Substitutions in a minibinder designed against a SitI3 family protein

The starting design is a 67-residue minibinder of four helices. It lays its first helix across a helix and several strands of its target, a SitI3 family protein from Archangiaceae, with the other helices adding flanking contacts. Every structure and every statement about binding here comes from computation, not measurement.

Target sequence: MSLDYEFCVASDSDPQDVLNLVMAELGLTVKISRSADGNYEDVVGPGFLAYAYSMPSPVRMLYKESLDIEPKLAVHFTLSYDPVPGEWQKAVASMLRGVLAVVREEQGDAVLVFNGDYVLLLRREGHLVLDGNSGLWNPERLSLVAMPYTLEKLPTM

Starting design: KKKKKKFIMLLHLVGIRTRKRNPKLYKFIQKMLNGSEDLFSDFSSMSDDELEKLIKVLKSIYFKLKQ

Co-folded model of the target and the binder:
Amino acid sequence: MSLDYEFCVASDSDPQDVLNLVMAELGLTVKISRSADGNYEDVVGPGFLAYAYSMPSPVRMLYKESLDIEPKLAVHFTLSYDPVPGEWQKAVASMLRGVLAVVREEQGDAVLVFNGDYVLLLRREGHLVLDGNSGLWNPERLSLVAMPYTLEKLPTM
Amino acid sequence: KKKKKKFIMLLHLVGIRTRKRNPKLYKFIQKMLNGSEDLFSDFSSMSDDELEKLIKVLKSIYFKLKQ
């Protein structure tokens, strides 16, 4: 079984450049590769696959209606559910390091959504809010944030 | 309108997850998402029961793709 994390940001950057920033934070060099269809290839990270893309308009509207943000691009993370707890936790931590690097470098609104439902991180109008309810943000992971934030219960999508 | 939002999100996620396995389905989903400026209007004539049936089908596909 696998898990879906969707990181979206309001940015005019090329989605691949945002993905490169994620992977560079993890010490990885990504060669940009396109399939014959012109789509970007999946990129392998530590315990996840990542795919960057420009968001279709109806999907962007979902974020506008639910969270009052207008992201333009996304990085989709696919994590394998792993019955060995240490491996899954390492993959989550790696994903969060990459996401937070983008949040630090980009100024626009941003969101991280789990399985299309649960909001784990939301930056709106310069205010970064982390989900205080799910247990995702333990003290070790909070130490990665390195910028001002609040912990609150965030709405669902 | 809440069910329509759930449908669009689920359709989107299925599209992402099926890109490699079923490129024809992916391209069809992308045409639906990119070819309509008002996808809510395209489904406005559906009853709640019809929309719920589509949501259940998409949930089944999504769950299978996650395995």
């Amino acid at each position: 079984m696998s898990l879906d994390y969707e990181f979206c940001v309001a940015s005019d950057s090329d989605p691949q450049d945002v993905l490169n920033l994620v992977m560079a934070e993890l010490g990885l060099t990504v060669k940009i590769s396109r399939s014959a269809d012109g789509n970007y290839e999946d990129v392998v990270g530590p315990g996840f696959l990542a795919y960057a893309y420009s968001m279709p308009s109806p999907v962007r509207m979902l974020y506008k209606e639910s969270l009052d943000i207008e992201p333009k691009l996304a990085v989709h993370f696919t994590l394998s559910y792993d019955p060995v707890p240490g491996e899954w936790q390492k993959a989550v931590a790696s994903m969060l390091r990459g996401v937070l690097a983008v949040v630090r470098e980009e100024q626009g609104d941003a969101v991280l959504v789990f399985n299309g439902d649960y909001v784990l991180l939301l930056r709106r109008e310069g205010h970064l809010v982390l989900d205080g309810n799910s247990g995702l943000w333990n003290p070790e992971r909070l130490s990665l944030v390195a910028m001002p934030y609040t912990l609150e219960k965030l709405p669902t999508m | 309108k809440k069910k329509k939002k759930k449908f669009i999100m689920l359709l989107h996620l299925v599209g992402i997850r099926t890109r490699k396995r079923n490129p024809k389905l992916y391209k069809f989903i992308q045409k639906m998402l990119n070819g309509s400026e008002d996808l809510f209007s395209d489904f406005s004539s559906m009853s709640d029961d019809e929309l719920e049936k589509l949501i259940k089908v998409l949930k089944s596909i999504y769950f299978k793709l996650k395995q």

Along binder helix 1, Lys5, Ile8 and Met9 meet the target helix around Leu62, while His12 and Ile16 rest against target Tyr53. Binder Arg17, Arg19 and Lys20 pair with target Asp4, Asp42 and Glu41, respectively, and helix 4 reaches the target's N-terminal strand. Each mutant is made from and compared with the working design, the best so far, which is initially the starting design.

The first mutant combines L33Y and F63M. Binder Leu33 rests on target Pro56, and position 63 has no lasting contact. The mutant scores below the working design. The new tyrosine spreads over target Pro56, Pro58 and Val59, and binder His12 gains a hydrogen bond to target Glu6, so the contacts do not explain the decline.

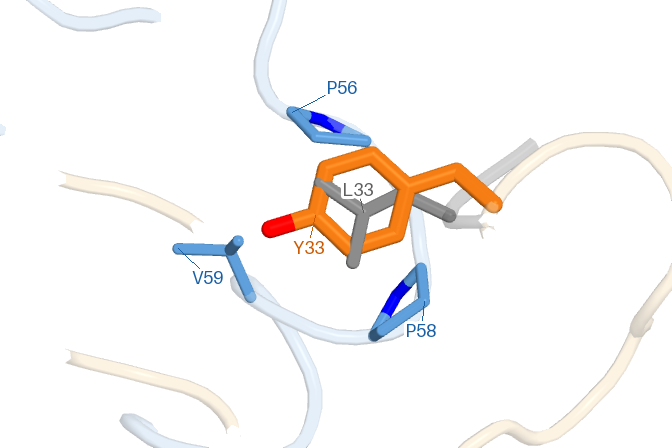
L33Y beside target Pro56, Pro58 and Val59, with the old side chain gray, the new one orange and target residues blue. In every panel, a dashed line is a polar contact in that particular model; the text follows the consensus of the predictions, so the two can differ.

Y26I and Y62K replace a tyrosine that grazes target Tyr51 and another that lies against and hydrogen-bonds to target Asp4. Predicted binding is greatly reduced, and the binder cannot be placed reliably. Lysine could in principle pair with the aspartate, so the loss of one or both aromatic rings may be the cause.

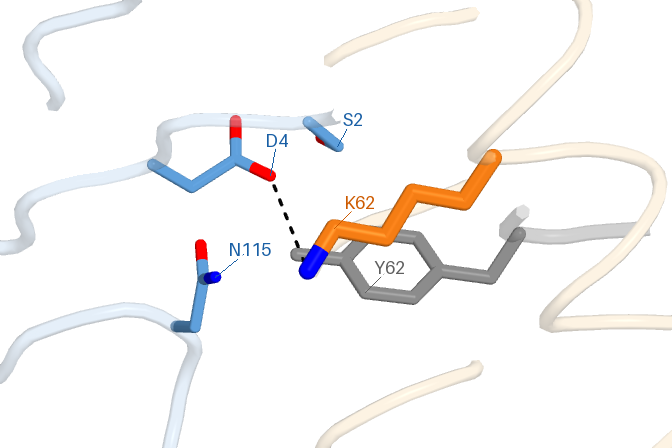
Y62K with target Ser2, Asp4 and Asn115.

L10T, G35D and D38L alter positions without steady target contacts. Together they are predicted to be harmful. The new residues also stay off the target, but binder Tyr62 loses its packing against target Asp4, and binder Lys66 its hydrogen bonds to target Ser2. An indirect effect through the binder's fold is plausible.

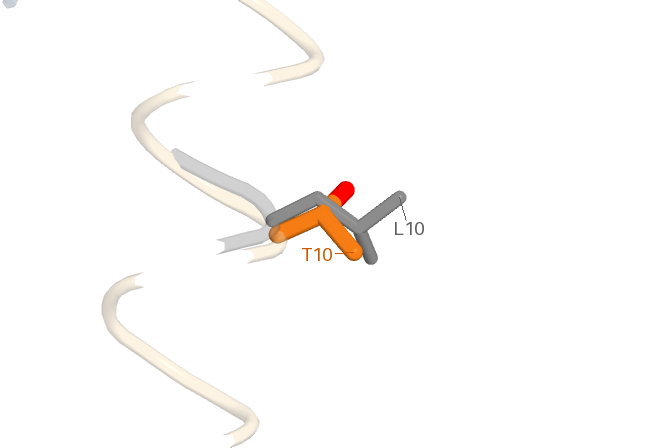
L10T, with no target residue near enough to be drawn.

K6R changes a noncontacting lysine, while R17F replaces an arginine that hydrogen-bonds to target Ser2 and forms a salt bridge with Asp4. The pair scores far below the working design. Phenylalanine merely leans on the aspartate. Although binder Lys66 takes up a salt bridge there, this acidic site probably prefers a cation at position 17.

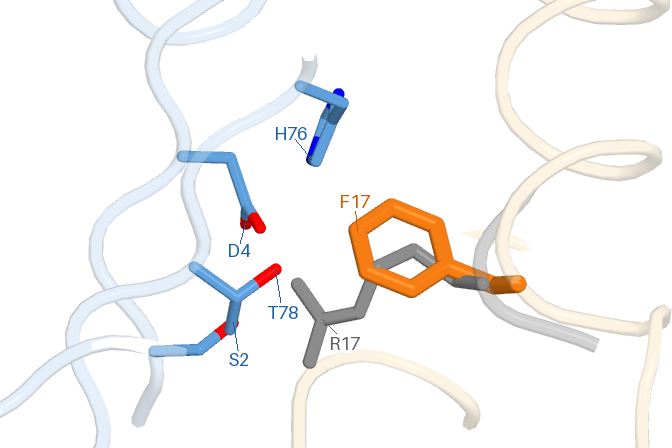
R17F with target Ser2, Asp4, His76 and Thr78.

Q30W, L33K and F40V come together. Binder Gln30 brushes target Pro56, on which binder Leu33 sits, and binder Phe40 skims target Leu62 and Glu65. Predicted binding falls sharply, with no dependable docking arrangement. A charge facing the nonpolar proline is a possible cause, though the substitutions cannot be separated.

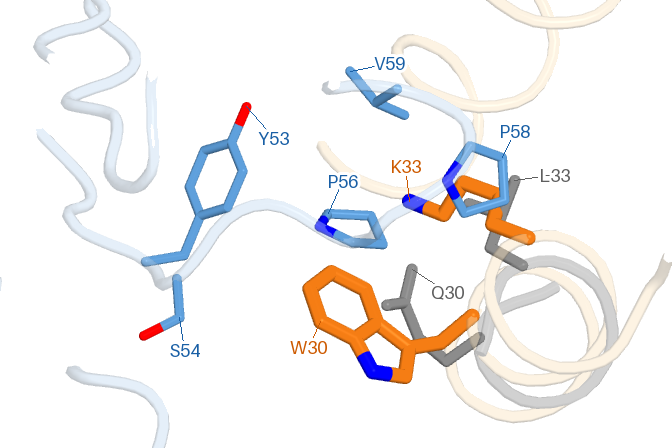
L33K and Q30W near target Tyr53, Pro56, Pro58 and Val59.

K20D, Y26D and F40Y replace the lysine paired with target Glu41 and the rings lightly touching target Tyr51, Leu62 and Glu65. Predicted binding is reduced. Binder Asp20 shifts to target Arg34 and Ser35, binder Asp26 grazes target Tyr40, and the new tyrosine hydrogen-bonds to target Glu65. Added acids probably suit this acidic target loop poorly.

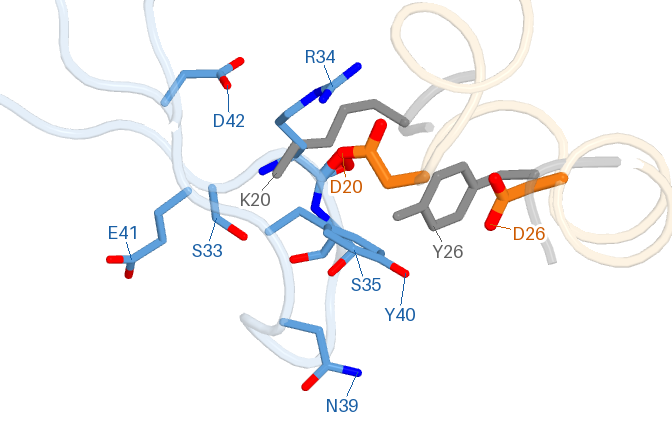
K20D and Y26D near target Arg34, Ser35, Tyr40 and Glu41.

K5P and K6P alter neighbors in helix 1. Only binder Lys5 engages the target, lying along its Leu62 and Glu65 and hydrogen-bonding to its Ser66. The change is predicted to be very harmful, and no credible complex emerges. Proline lacks a backbone amide hydrogen, so consecutive prolines likely disrupt the helix.

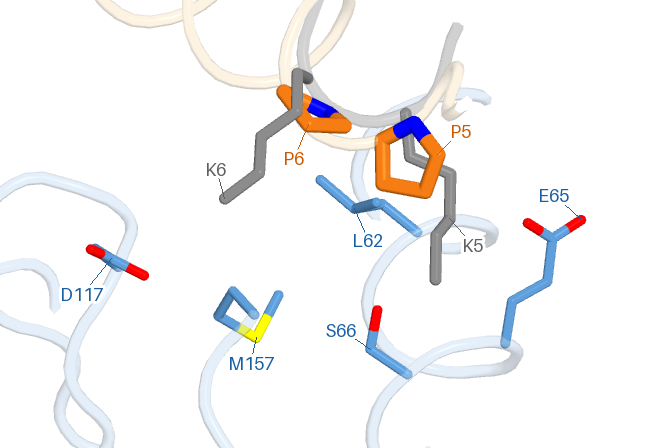
K5P and K6P near target Leu62, Glu65 and Ser66.

I16K replaces an isoleucine set against target Tyr53 and His76. It comes with R19K, at an arginine that pairs with target Asp42 and lies on Tyr51. This mutant scores far below the working design, and its placement is uncertain. Burying a charge among aromatic rings may be costly, and lysine lacks arginine's flat group for stacking on tyrosine.

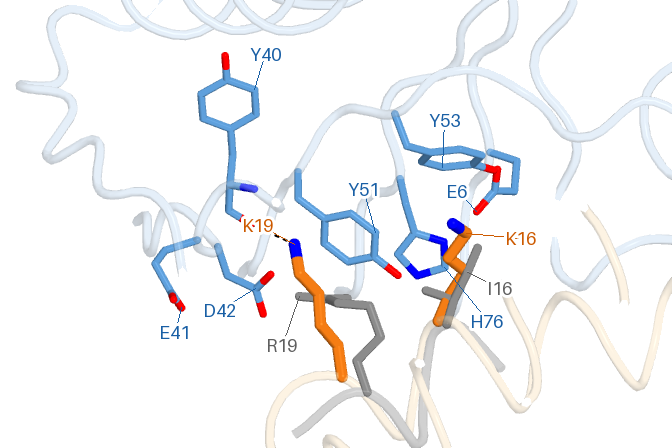
I16K and R19K near target Asp42, Tyr51, Tyr53 and His76.

R19E, K20R and K66F change the salt-bridge partners of target Asp42 and Glu41, along with the lysine that hydrogen-bonds to target Ser2 and Asn115. A large reduction in predicted binding follows, leaving no trustworthy contacts to inspect. Reversing the charge opposite the aspartate is a likely contributor, as is removing the polar side chain at position 66.

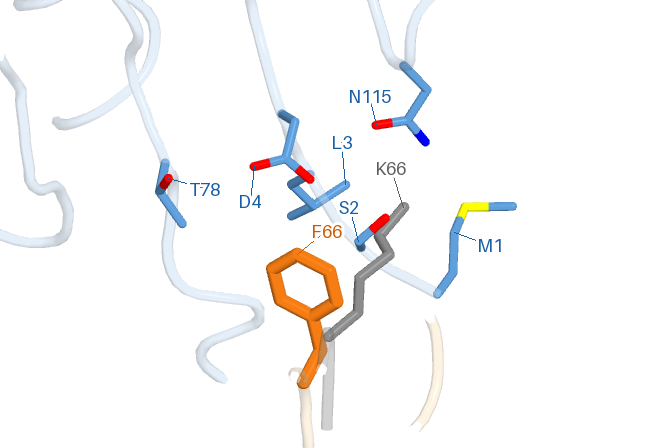
K66F near target Met1, Ser2, Asp4 and Asn115.

In the mutant with M9I, L33G and Y62W, the original methionine touches target Leu62, Tyr63 and Gly116, the leucine target Pro56, and the tyrosine target Asp4. The combination is predicted to be strongly harmful, and the binder finds no well-defined position. Reshaping separate contact sites at once, with a glycine that may loosen helix 2, probably spoils the fit.

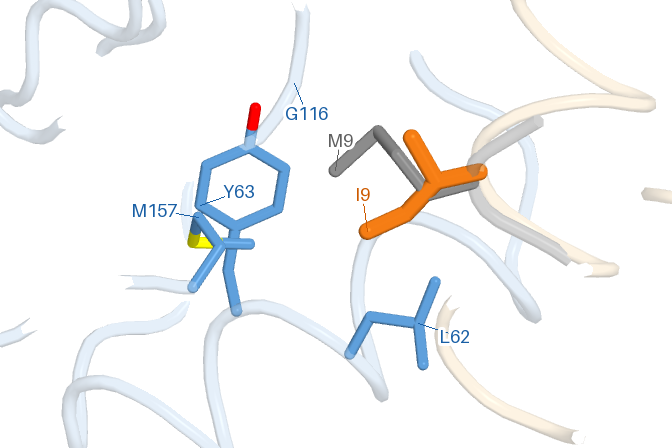
M9I with target Leu62, Tyr63, Gly116 and Met157.

I8A and I16T replace isoleucines that meet target Pro58 and Leu62, and target Tyr53 and His76, respectively. Q30W accompanies them at the edge of target Pro56. The result scores far below the working design and gives no reliable complex. Smaller side chains plausibly leave hydrophobic surface uncovered, although the bulky tryptophan could also interfere.

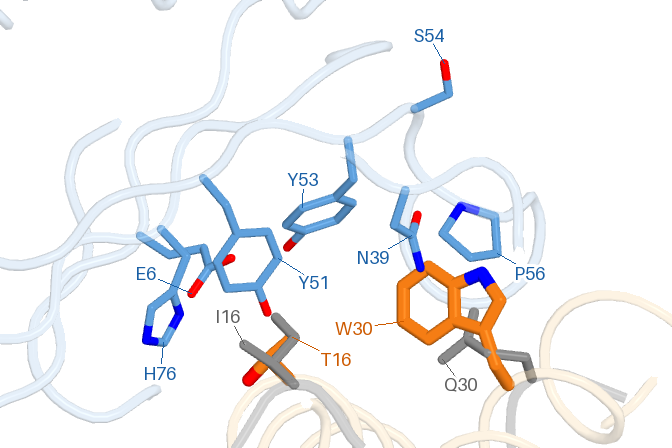
I16T and Q30W near target Tyr51, Tyr53, Pro56 and His76.

R17K changes the arginine bonded to target Ser2 and Asp4, while G35D and K59D alter noncontacting positions. Predicted binding is improved, and this mutant becomes the working design. Lysine keeps both polar interactions and also nestles against the aspartate. Binder Ile16, Lys27 and Leu33 gain packing with target Tyr51, Asp37 and Pro58, respectively. The shorter cation may allow closer seating, but the new aspartates could contribute without touching the target.

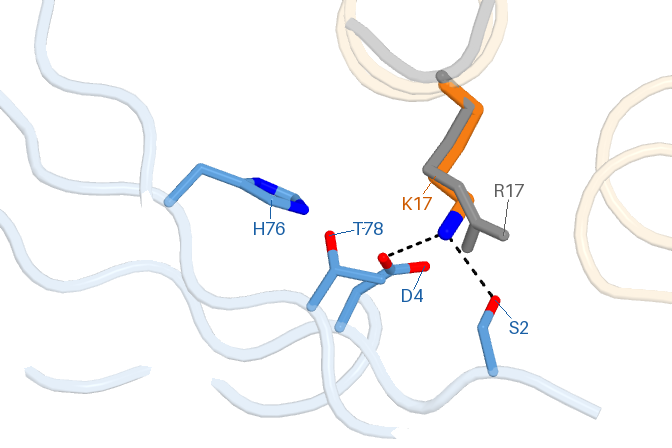
R17K with target Ser2, Asp4, His76 and Thr78.

K1S and T18S replace residues that have no persistent target partner. The mutant scores above the working design, and both substitutions are carried forward. Neither serine engages the target, while binder Lys20 loses a salt bridge to target Asp42 and binder Lys27 its packing with target Asp37. The contacts leave this gain unexplained.

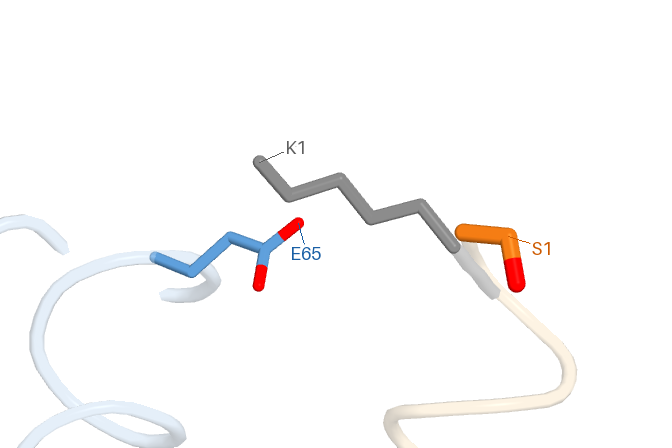
K1S with target Glu65.

M9I is next paired with S36A. Binder Met9 now reaches target Leu62, Tyr63, Gly116 and Met157, and binder Ser36 skims target Ser57 and Pro58. The pair is predicted to be harmful. Isoleucine retains only target Leu62 and Gly116, alanine grazes target Pro58, and binder His12 loses its hydrogen bond to target Glu6. A short, branched side chain seems unable to match methionine's reach.

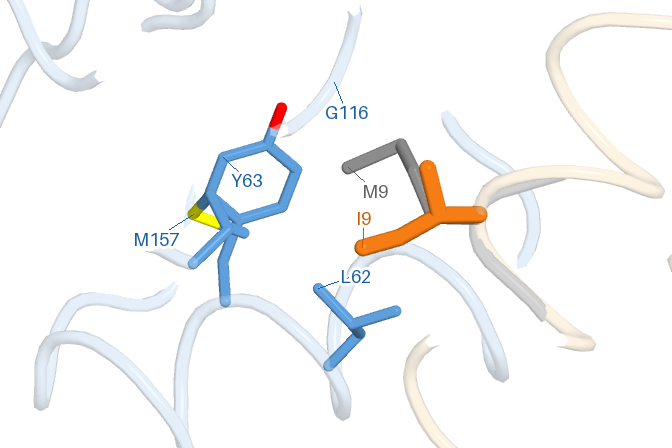
M9I beside target Leu62, Tyr63, Gly116 and Met157.

K5E and L13Y replace the lysine hydrogen-bonded to target Ser66 and a leucine in light contact with target His76, Asn115 and Gly116. Predicted binding drops steeply. The glutamate touches target Leu62 but lies near Glu65, and the tyrosine presses on target Asn115 and Gly116 as binder Lys66 loses its bond to that asparagine. Charge repulsion and crowding may both contribute.

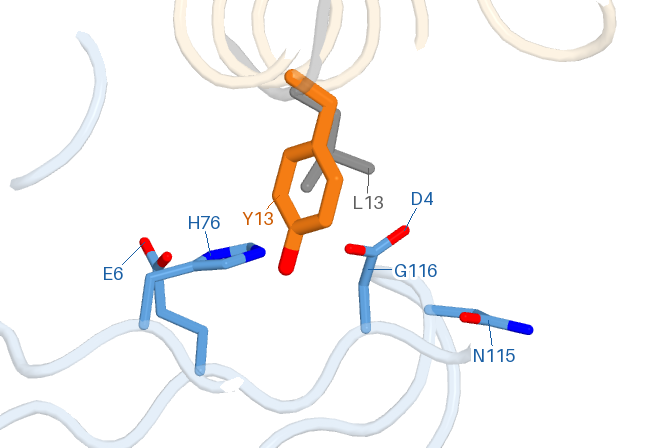
L13Y near target His76, Asn115 and Gly116.

L13Q changes the same leucine, together with Y26K and N34D. Binder Tyr26 now contacts target Asn39 and hydrogen-bonds to target Tyr51, while binder Asn34 brushes target Pro56. Predicted binding is essentially unchanged, and the working design is retained. The new residues touch the target faintly at most, binder Tyr62 moves its hydrogen bond from target Asp4 to Asn115, and binder His12 and Arg19 lose bonds to target Glu6 and Tyr40. The substituted positions appear fairly tolerant.

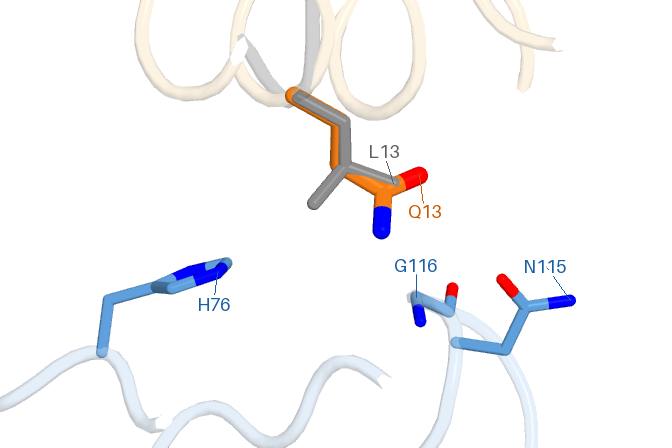
L13Q with target His76, Asn115 and Gly116.

K5S, M9L and R19I replace the partner of target Ser66, the methionine reaching target Tyr63 and Met157, and the arginine engaging target Asp42, Tyr51 and the Tyr40 backbone. This mutant scores far below the working design. Serine makes only glancing contact, leucine keeps just target Leu62 and Gly116, and isoleucine meets target Tyr40 and Tyr51 without a salt bridge. Binder Leu33 and Leu39 also leave target Pro58. Lost reach and lost charge probably combine.

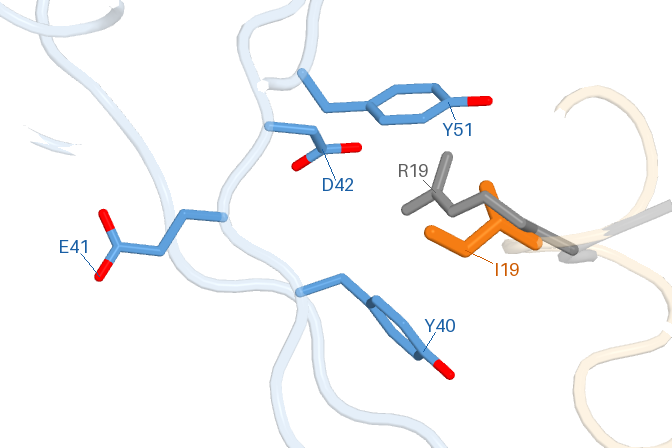
R19I with target Tyr40, Glu41, Asp42 and Tyr51.

I16D, L33T and K66R are made together. The isoleucine covers target Tyr51, Tyr53 and His76, the leucine target Pro56, Pro58 and Val59, and the lysine engages target Met1, Ser2 and Asn115. The set is predicted to be very harmful. Aspartate hydrogen-bonds to target Tyr51 and His76 but sits near Asp4, threonine scarcely reaches the prolines, and arginine keeps only backbone pairing with target Ser2. Repulsion and lost packing likely outweigh the new bonds.

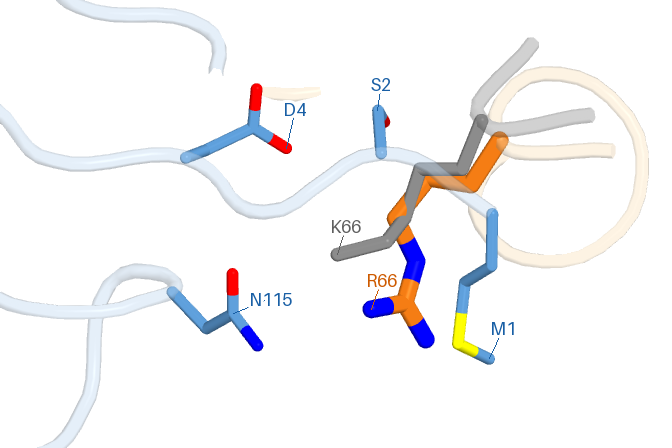
K66R with target Met1, Ser2, Asp4 and Asn115.

H12F replaces a histidine that hydrogen-bonds to target Glu6 and Tyr53 and touches Val59. Alongside it, K17Y changes the partner of target Ser2 and Asp4, and F40L a ring now resting on target Met61. Predicted binding is much reduced. Phenylalanine contacts target Tyr53, Pro56 and Val59 without hydrogen bonds, tyrosine touches target His76 and bonds to Asp4 without a charge, and leucine has no steady partner. Aromatic packing seems a poor replacement for the original polar interactions.

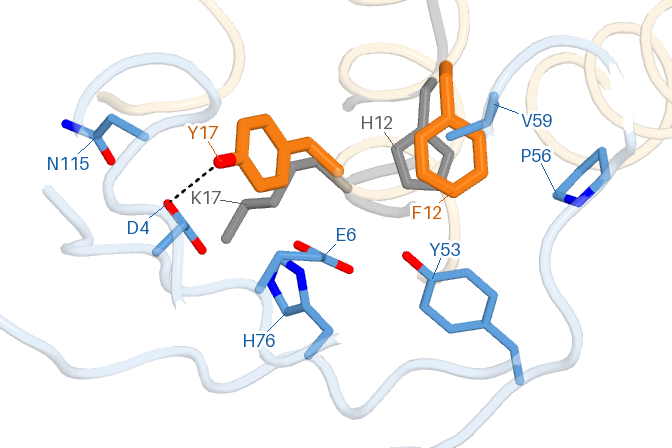
K17Y and H12F near target Asp4, Glu6, Tyr53, Val59 and His76.

The best design overall carries K1S, R17K, T18S, G35D and K59D. It scores above the starting design, and its interface is predicted with confidence.

Final design: SKKKKKFIMLLHLVGIKSRKRNPKLYKFIQKMLNDSEDLFSDFSSMSDDELEKLIKVLDSIYFKLKQ

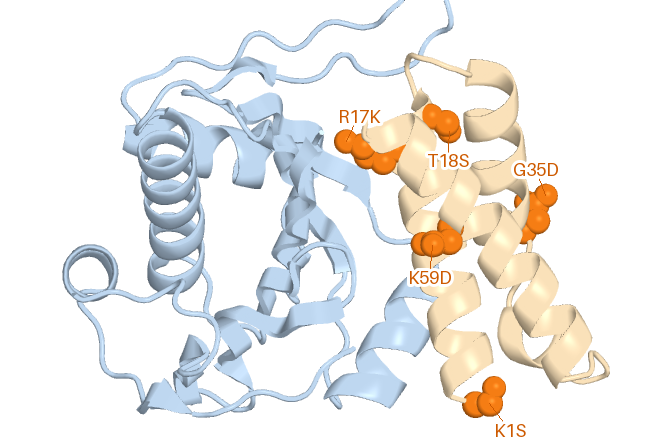
The final complex, with the target pale blue, the binder pale orange and side chains that differ from the start as orange spheres.

Because every mutant combines substitutions, the preferences of individual positions remain inferences. The predictions favor an intact helix 1 with a hydrophobic face: binder Ile8 against target Pro58 and Leu62, a long, flexible Met9 reaching target Tyr63 and Met157, and Ile16 on target Tyr51, Tyr53 and His76. Binder Leu33, Leu39 and Phe40 extend this cover from target Pro56 to Met61. Around it they favor matched polar groups, with binder His12 bonding to target Tyr53 and Glu6, a cation at position 17 for target Asp4, and Arg19 for target Asp42 and Tyr51. Binder Lys5 suits target Ser66, and binder Tyr62 and Lys66 hold the target's N-terminal strand. The predictions disfavor prolines in helix 1, acids facing the target's acids, polar or charged replacements at binder positions 16 and 33, shorter branched side chains at 9, and uncharged residues in place of the salt-bridging ones at 17 and 19.